# Fitting a nanobody to a charged patch on a bacterial protein

The surface covered by this nanobody was built from two helical stretches, the edge of a strand and several loops. Acidic side chains were prominent, with arginines and a few nonpolar groups among them. It belonged to a pyridoxamine 5'-phosphate oxidase N-terminal domain-containing protein from Actinomycetota. All structures and binding effects here were model predictions, and experiments might show something different.

Target sequence: MTEADIARAILDENSFMTLATADASGTPWACPVWFATEDYHTLYWVSPPSARHSRNLAARPTVSIVVFDSTVRPNEGQAVYLMATAAQVPEADLERELAVYSRVSVRAGLGEWGLERVSGDARLRLYRATVTEHYILDPESPVETRIPVSP

Starting nanobody: QVQLQESGGGLVQAGGSLRLSCAASGTIFNILSSGWYRQAPGKEREFVATIYRNGRTDYADSVKGRFTISRDNAKNTVYLQMNSLKPEDTAVYYCAVKAELGPLSPGSRRYWGQGTQVTVSS

Folding the sequences together gives this model.
């Protein structure tokens, strides 16, 4: 498997990502969210705008993300590390980008998502992370070293 | 509770073929991947092949071009077609399925079958 194959496998086999956000003063906050992606570069989730991670992103859109399988043995660990900017999906893009989230949701057996669930007086909104950097742990290194990959 | 049952193993001459099947039963929510691993005596279990929910497949270098993974979603069954078998393919073959725990439960779990013996004689 190539390094890009490793990154895709991790993103395909794990349904939750952990968002590392911070408030305006730099206080960190970690939150796992169920996510959807088709291209491994834009990741989607739904959350209330009132959630702490959502408020943090409104103030500071830069986010660090990790995706990994916590059930493996310590010496078998691998992860995808992402640097991204995140925001609520704007109204102009919402229908198109929600279709991606809805397709992944249906494939997962979780049901369709229509606009009524993420707009108006709905409590949830659609969020996106636009990834600028992907990394994995170097499979050839005896020490933890992150290497960039292009999935 | 998910249960995996492998079948199709056995004894075969070098150059021959076998098709392994793995049927999943029980309450299964959202399979993320289905795959095959193998373990020869005295060796660590090694990856063979995986098919992901989105249809993408991965293979170990040692089996590329000889083995093909496929699935039948209606039957919750994954298959491994093994062609051009070699004595070094002799191992216990394990089915593995990774699935989400439930619609309201975060997390996932990898489930393992009991294994089926494949023996390739020279």
């Amino acid at each position: 498997m190539t390094e890009a194959d490793i990154a895709r496998a991790i993103l395909d086999e794990n349904s939750f990502m952990t968002l590392a956000t911070a408030d305006a003063s730099g206080t960190p906050w970690a939150c796992p969210v169920w996510f959807a992606t088709e291209d491994y570069h834009t990741l989607y989730w739904v959350s209330p705008p009132s959630a702490r991670h959502s408020r943090n992103l409104a103030a500071r859109p830069t986010v660090s993300i990790v995706v990994f399988d916590s059930t493996v043995r310590p010496n078998e660990g691998q992860a995808v590390y992402l640097m991204a900017t995140a925001a609520q999906v704007p109204e102009a893009d919402l229908e198109r980008e929600l279709a991606v989230y809805s397709r992944v949701s249906v494939r997962a057996g979780l049901g369709e998502w229509g606009l009524e669930r993420v707009s108006g007086d709905a409590r949830l909104r659609l969020y996106r992370a636009t990834v600028t950097e992907h990394y994995i742990l170097d499979p050839e290194s005896p020490v933890e070293t992150r290497i960039p990959v292009s999935p | 509770q998910v249960q995996l049952q492998e079948s199709g193993g056995g004894l075969v001459q070098a150059g021959g073929s076998l098709r392994l099947s793995c049927a999943a039963s029980g309450t299964i929510f959202n399979i993320l991947s289905s795959g095959w691993y193998r373990q020869a005596p005295g060796k660590e279990r090694e990856f063979v092949a995986t098919i992901y929910r989105n249809g993408r497949t991965d293979y170990a270098d040692s089996v590329k071009g000889r083995f093909t993974i496929s699935r039948d979603n209606a039957k919750n069954t994954v298959y491994l077609q093994m062609n051009s078998l070699k004595p070094e393919d002799t191992a216990v073959y394990y089915c593995a399925v990774k699935a989400e725990l439930g619609p309201l439960s975060p997390g996932s779990r990898r489930y393992w079958g009991q294994g089926t013996q494949v023996t390739v004689s020279s």

Residues were numbered sequentially along each chain, not by an antibody convention. At the start, the binder's CDR1 lay against target E13, A108 and L110. CDR2 covered the helix carrying target R8, A9 and D12 and reached across to R107 and A108, while CDR3 met target E13 through F16, along with D69. Each trial made one or two replacements in the best design so far, called the template.

## The CDR3 rim and the edge of CDR2

After G107Y/S108A in the binder's CDR3, the predicted affinity for the target was higher. Binder G107 had grazed target F16, whereas the tyrosine brushed T71. At binder position 108, light contact shifted from target E13 and T71 to D69 and T71, and binder F29 gained contact with target G109. Added nonpolar surface may have helped, but neither replacement could be credited alone. The pair became part of the template.

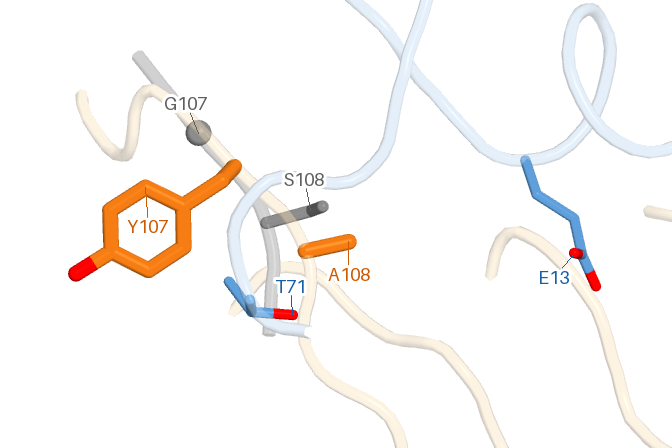
G107Y/S108A near target E13 and T71, with old side chains in gray, new ones in orange and target residues in blue. These views use one predicted model apiece and draw its polar contacts as dashes; only those that persist from model to model count as bonds in the text.

Incorporating A108N into the binder was predicted to reduce affinity sharply. Asparagine skimmed target D69 and T71 just as alanine had, so the contacts did not explain the drop. Its amide may have given up water without finding a hydrogen-bond partner. Alanine stayed.

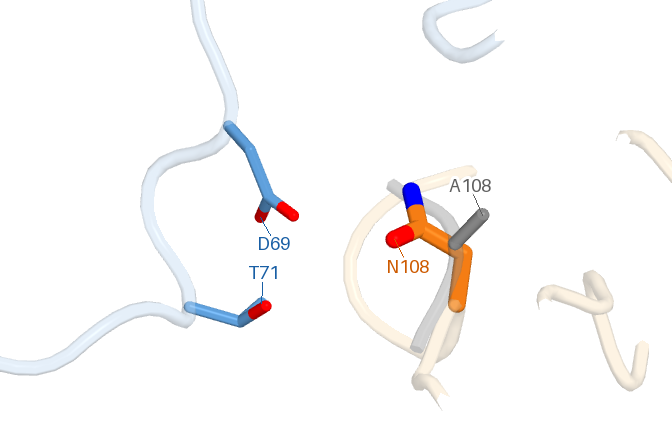
Binder A108N beside target D69 and T71.

The CDR2 replacement D58R was flagged for a large fall in computed affinity. The aspartate had rested against target M1, close to the like charge of D5. Reversing that charge might have been expected to help, yet the variant could not be placed reliably on the target. Perhaps arginine was too long, or brought too much positive charge near binder R56. The template kept D58.

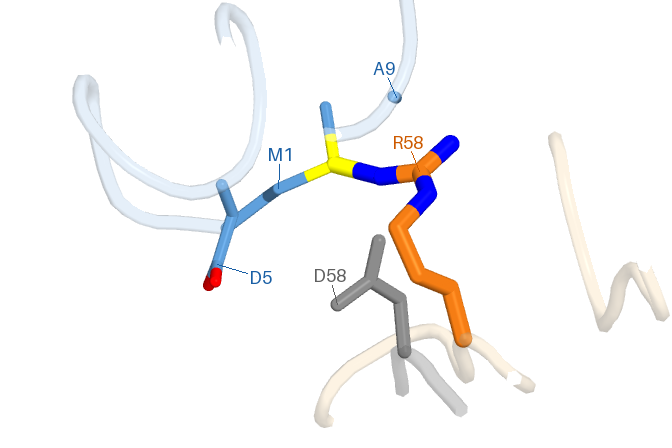
Binder D58R with target M1, A9 and D5.

Evaluating R109G in CDR3 gave much poorer predicted binding. The arginine had leaned on target T71, which glycine hardly reached. Binder R110 picked up a salt bridge to target D69, but binder F29 lost its contact with target G109. Reduced packing and a looser backbone could both have contributed, and R109 was retained.

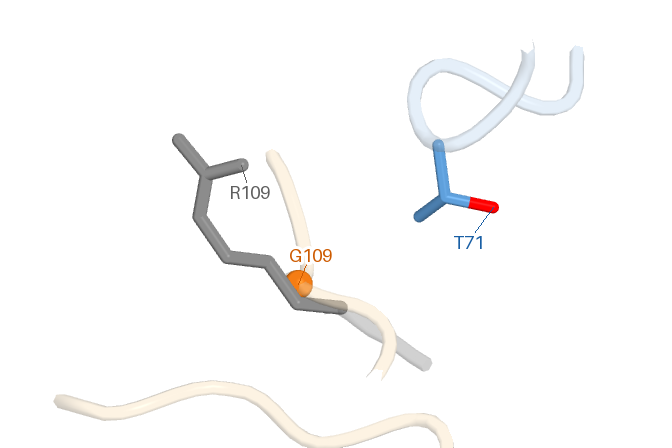
Binder R109G next to target T71.

After L104G, also in CDR3, the modelled affinity was higher. Neither leucine nor glycine held a lasting contact with the target, so any explanation was indirect. Glycine can adopt backbone angles that other residues find costly, which may have eased the loop into its bound shape. L104G joined the template.

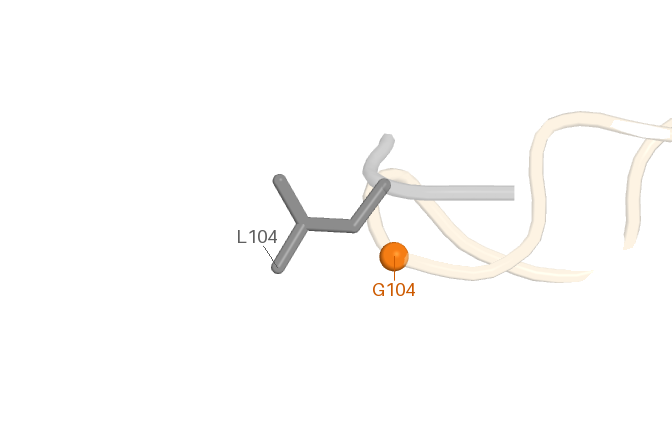
Binder L104G, with no target residue close enough to be drawn.

## Around the acidic helix

Incorporating K98R at the base of CDR3 reduced the predicted affinity. The lysine had lain against target E13, hydrogen-bonded to the E13 backbone and to N14, and formed a salt bridge with D69. Arginine preserved all of this and also pressed against D69, so no lost contact accounted for the result. Its broad, flat guanidinium may have fitted this polar site less comfortably than lysine's compact tip. K98 remained.

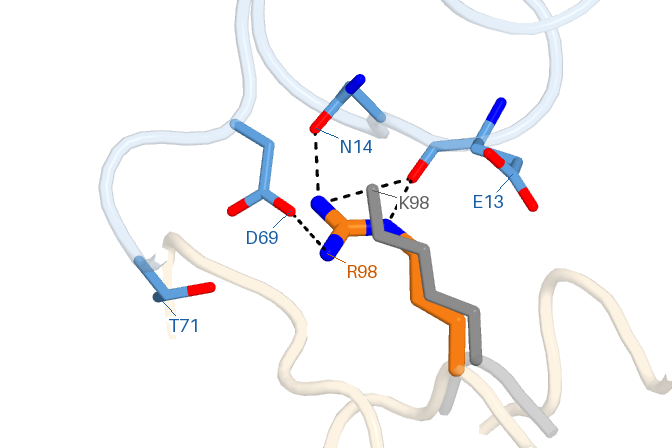
Binder K98R among target E13, N14, D69 and T71.

For N54H in CDR2, the affinity prediction pointed down. Histidine reproduced the asparagine's hydrogen bonds to target D12 and Y40 and added packing against D12. The ring might have made those bonds with poorer geometry, though the contacts themselves showed no defect. The template kept asparagine.

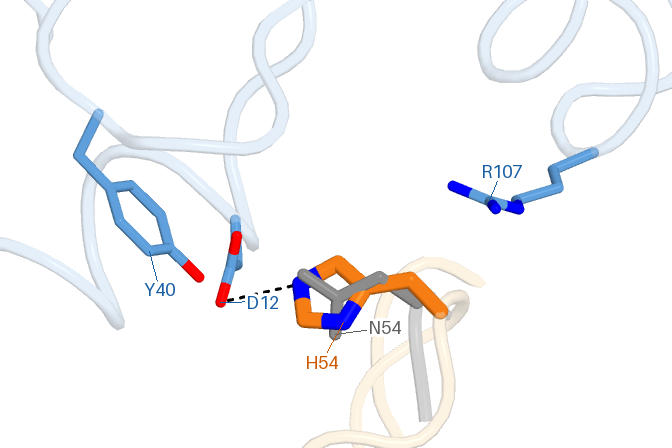
Binder N54H with target D12, Y40 and R107.

Evaluating Y52F/E100R, which changed both CDR2 and CDR3, gave far poorer modelled binding. Binder Y52 had spread across target A9, D12 and E13, while binder E100 had hydrogen-bonded to target S15. The variant had no dependable bound structure. Phenylalanine kept the ring without its hydroxyl, and arginine reversed a charge, but this trial could not separate their effects. Both were discarded.

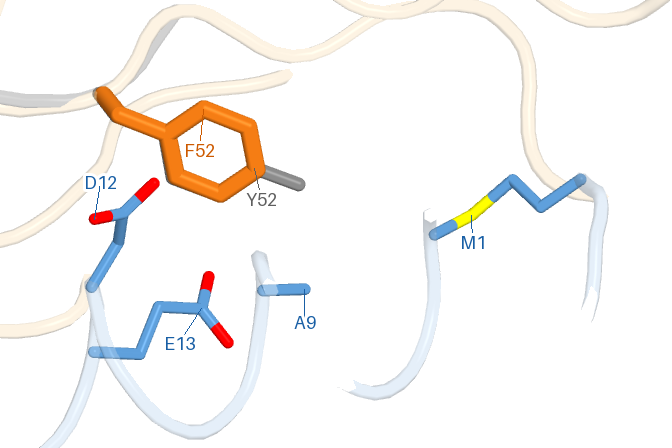
Binder Y52F, laid onto the template's pose, with target M1, A9, D12 and E13.

After A108Y in the binder, the expected affinity was lower. Alanine had sat lightly against target E13, D69 and T71, whereas tyrosine lay against S15 and hydrogen-bonded to its backbone. Binder D58 gained contact with target M1, while binder F29 lost target L110, hinting that the ring shifted the fit. Size alone could not explain this position, because the smaller asparagine had fared worse on its own template. Alanine again stayed.

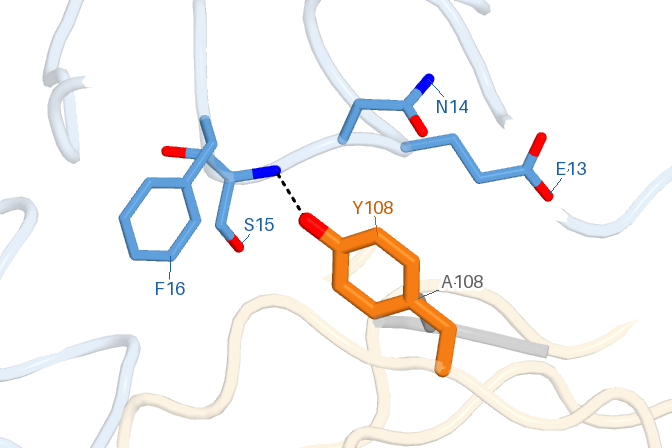
Binder A108Y alongside target E13, N14, S15 and F16.

Incorporating R56K in CDR2 was predicted to cut affinity steeply. The arginine had formed a salt bridge with target D12, hydrogen-bonded to Y40 and packed against R8 despite their shared charge. With lysine, the binder's placement became uncertain. Charge was apparently not enough: a guanidinium reaches farther and can donate hydrogen bonds to several partners across its plane. R56 was kept.

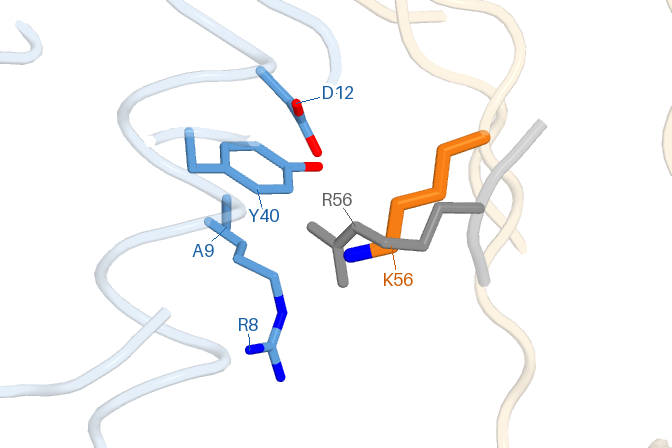
Binder R56K with target R8, A9, D12 and Y40.

The CDR3 replacement E100Q registered a large drop in predicted affinity. Glutamate's hydrogen bond to target S15 dwindled to a glancing contact, although binder D58 gained packing on target M1. The side chains are nearly the same shape, so the charged carboxylate was probably the better acceptor here. That reading also fitted the earlier variant containing E100R. Glutamate remained.

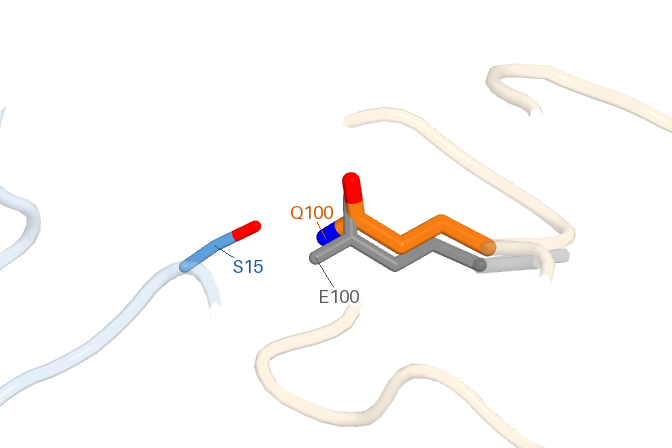
Binder E100Q beside target S15.

## Between the two helices and along the target's loops

Assessing Y52A/R53Y in CDR2 gave much weaker predicted binding. Binder Y52 had covered target A9, D12 and E13, and binder R53 had lain against target R107 and A108 on the other helix. The variant yielded no trustworthy pose. Removing the ring from one helix and putting a ring by the other may have disturbed both footholds, but the blame could not be assigned. Neither replacement was kept.

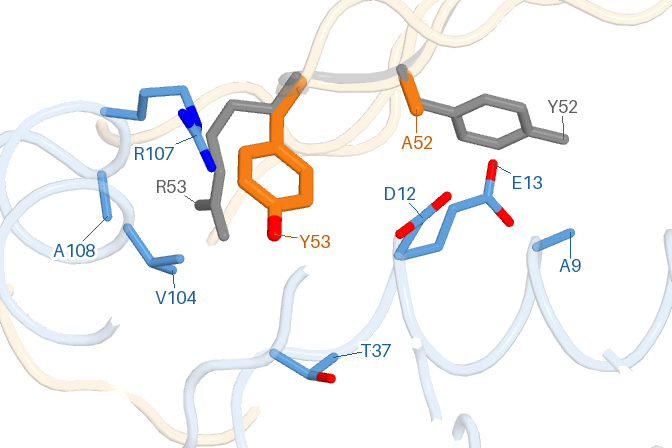
Binder Y52A/R53Y, laid onto the template's pose, with target residues including A9, D12, E13, R107 and A108.

After K98N, the computed affinity was far lower. Lysine had linked target E13, N14 and D69, but with asparagine the complex could not be modelled with confidence. A short, neutral amide cannot form the salt bridge and probably could not span the site. Together with K98R, this suggested a need for both positive charge and a slender shape. Lysine stayed.

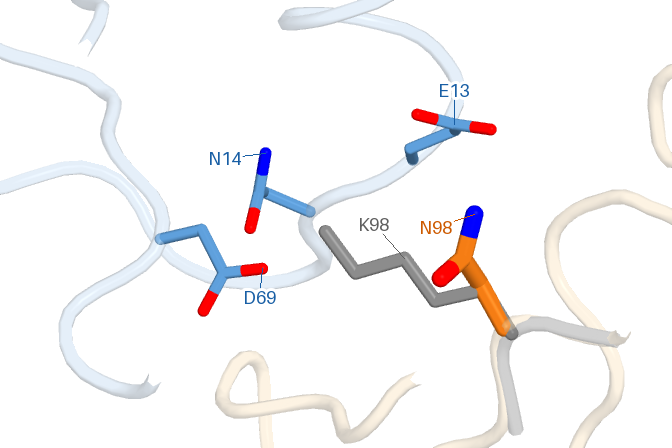
Binder K98N, laid onto the template's pose, with target E13, N14 and D69.

Incorporating R53D alone was predicted to weaken binding greatly. The binder's arginine had packed on target R107 and A108, and the aspartate variant found no convincing placement. A negative charge might have seemed a natural partner for R107, but aspartate lacks the long stem that likely supplied the packing, and target D12 could have repelled it. R53 remained.

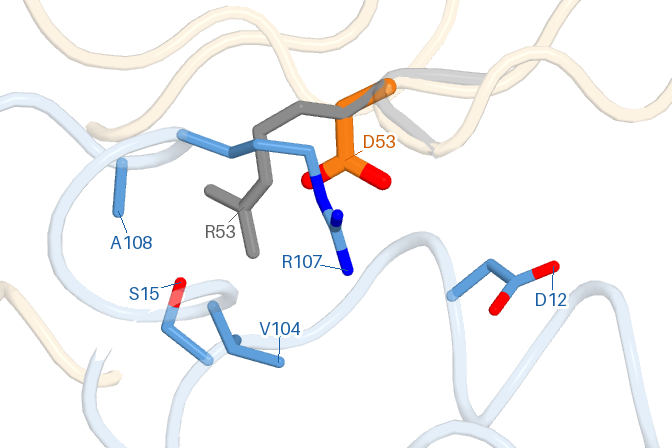
Binder R53D, laid onto the template's pose, with target D12, S15, V104, R107 and A108.

For G102A in CDR3, the affinity prediction pointed up. Neither residue touched the target consistently, leaving the contacts silent on the cause. Alanine restricts the backbone more than glycine and may have steadied the loop. Glycine had been favored at nearby binder position 104, so flexibility seemed to matter position by position. G102A entered the template.

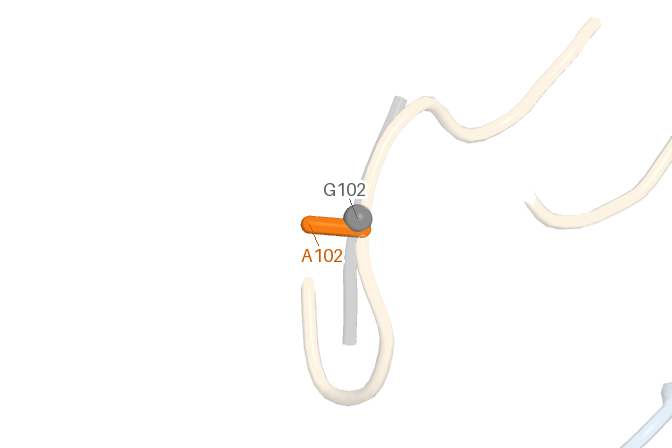
Binder G102A, with no target residue near enough to be drawn.

Evaluating T50K/S105W, in CDR2 and CDR3, gave poorer computed binding. Threonine had only grazed target E13, while lysine packed against it and formed a salt bridge. Tryptophan lost serine's slight touch on target F16 and found no stable partner, and binder R109 came away from target T71. The new salt bridge apparently did not offset the costs, although neither replacement was tested alone. The template was unchanged.

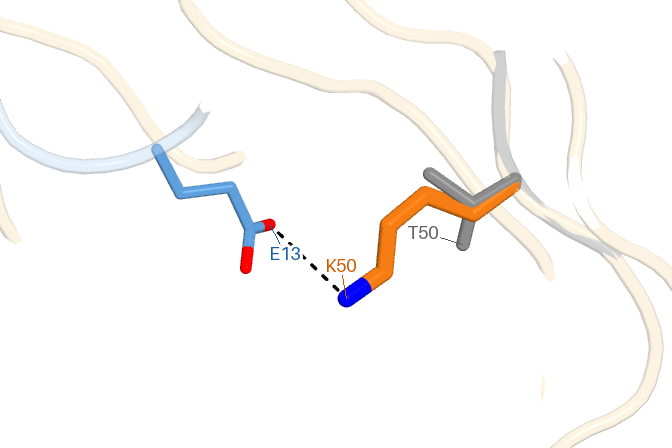
Binder T50K next to target E13.

## The interface as a whole

The best design carried G102A/L104G/G107Y/S108A, all in CDR3. It was predicted to bind far better than the starting nanobody, and its interface was modelled with confidence.

Final nanobody: QVQLQESGGGLVQAGGSLRLSCAASGTIFNILSSGWYRQAPGKEREFVATIYRNGRTDYADSVKGRFTISRDNAKNTVYLQMNSLKPEDTAVYYCAVKAELAPGSPYARRYWGQGTQVTVSS

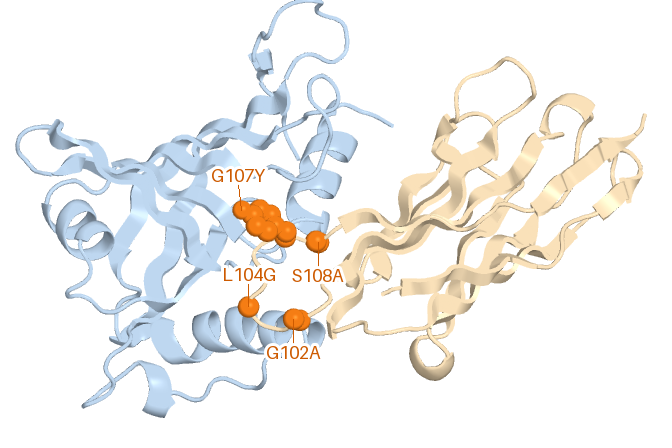
The final complex, with the target in pale blue, the binder in pale orange and the side chains that differ from the start as orange spheres.

The predictions favored a precise polar fit around the target's acidic residues. Target D12 and Y40 were best served by the amide of binder N54 and the guanidinium of R56. Target E13, N14 and D69 suited the lysine at binder position 98, and target S15 the carboxylate of E100. Binder L32, S33 and R110 also met target E13, while F29 and N30 covered target A108 through L110, though none of these binder positions was varied.

Around that center, the favored design laid binder Y52 across the acidic helix, the long R53 side chain against target R107 and A108, and D58 against target M1. Binder Y107 and R109 packed on target T71, with a small, nonpolar alanine between them. Away from the target, the predictions preferred alanine at binder position 102 and glycine at 104.

They argued against swapping lysine and arginine at binder positions 56 and 98, neutralizing E100, stripping the side chain from R109, or putting asparagine or tyrosine at 108. They also disfavored reversing the charge at 53 or 58, even with a seemingly complementary target residue nearby. On this surface, extra contacts were no guarantee of a gain, and the modelled improvements came from adjusting CDR3 while leaving the central polar network in place.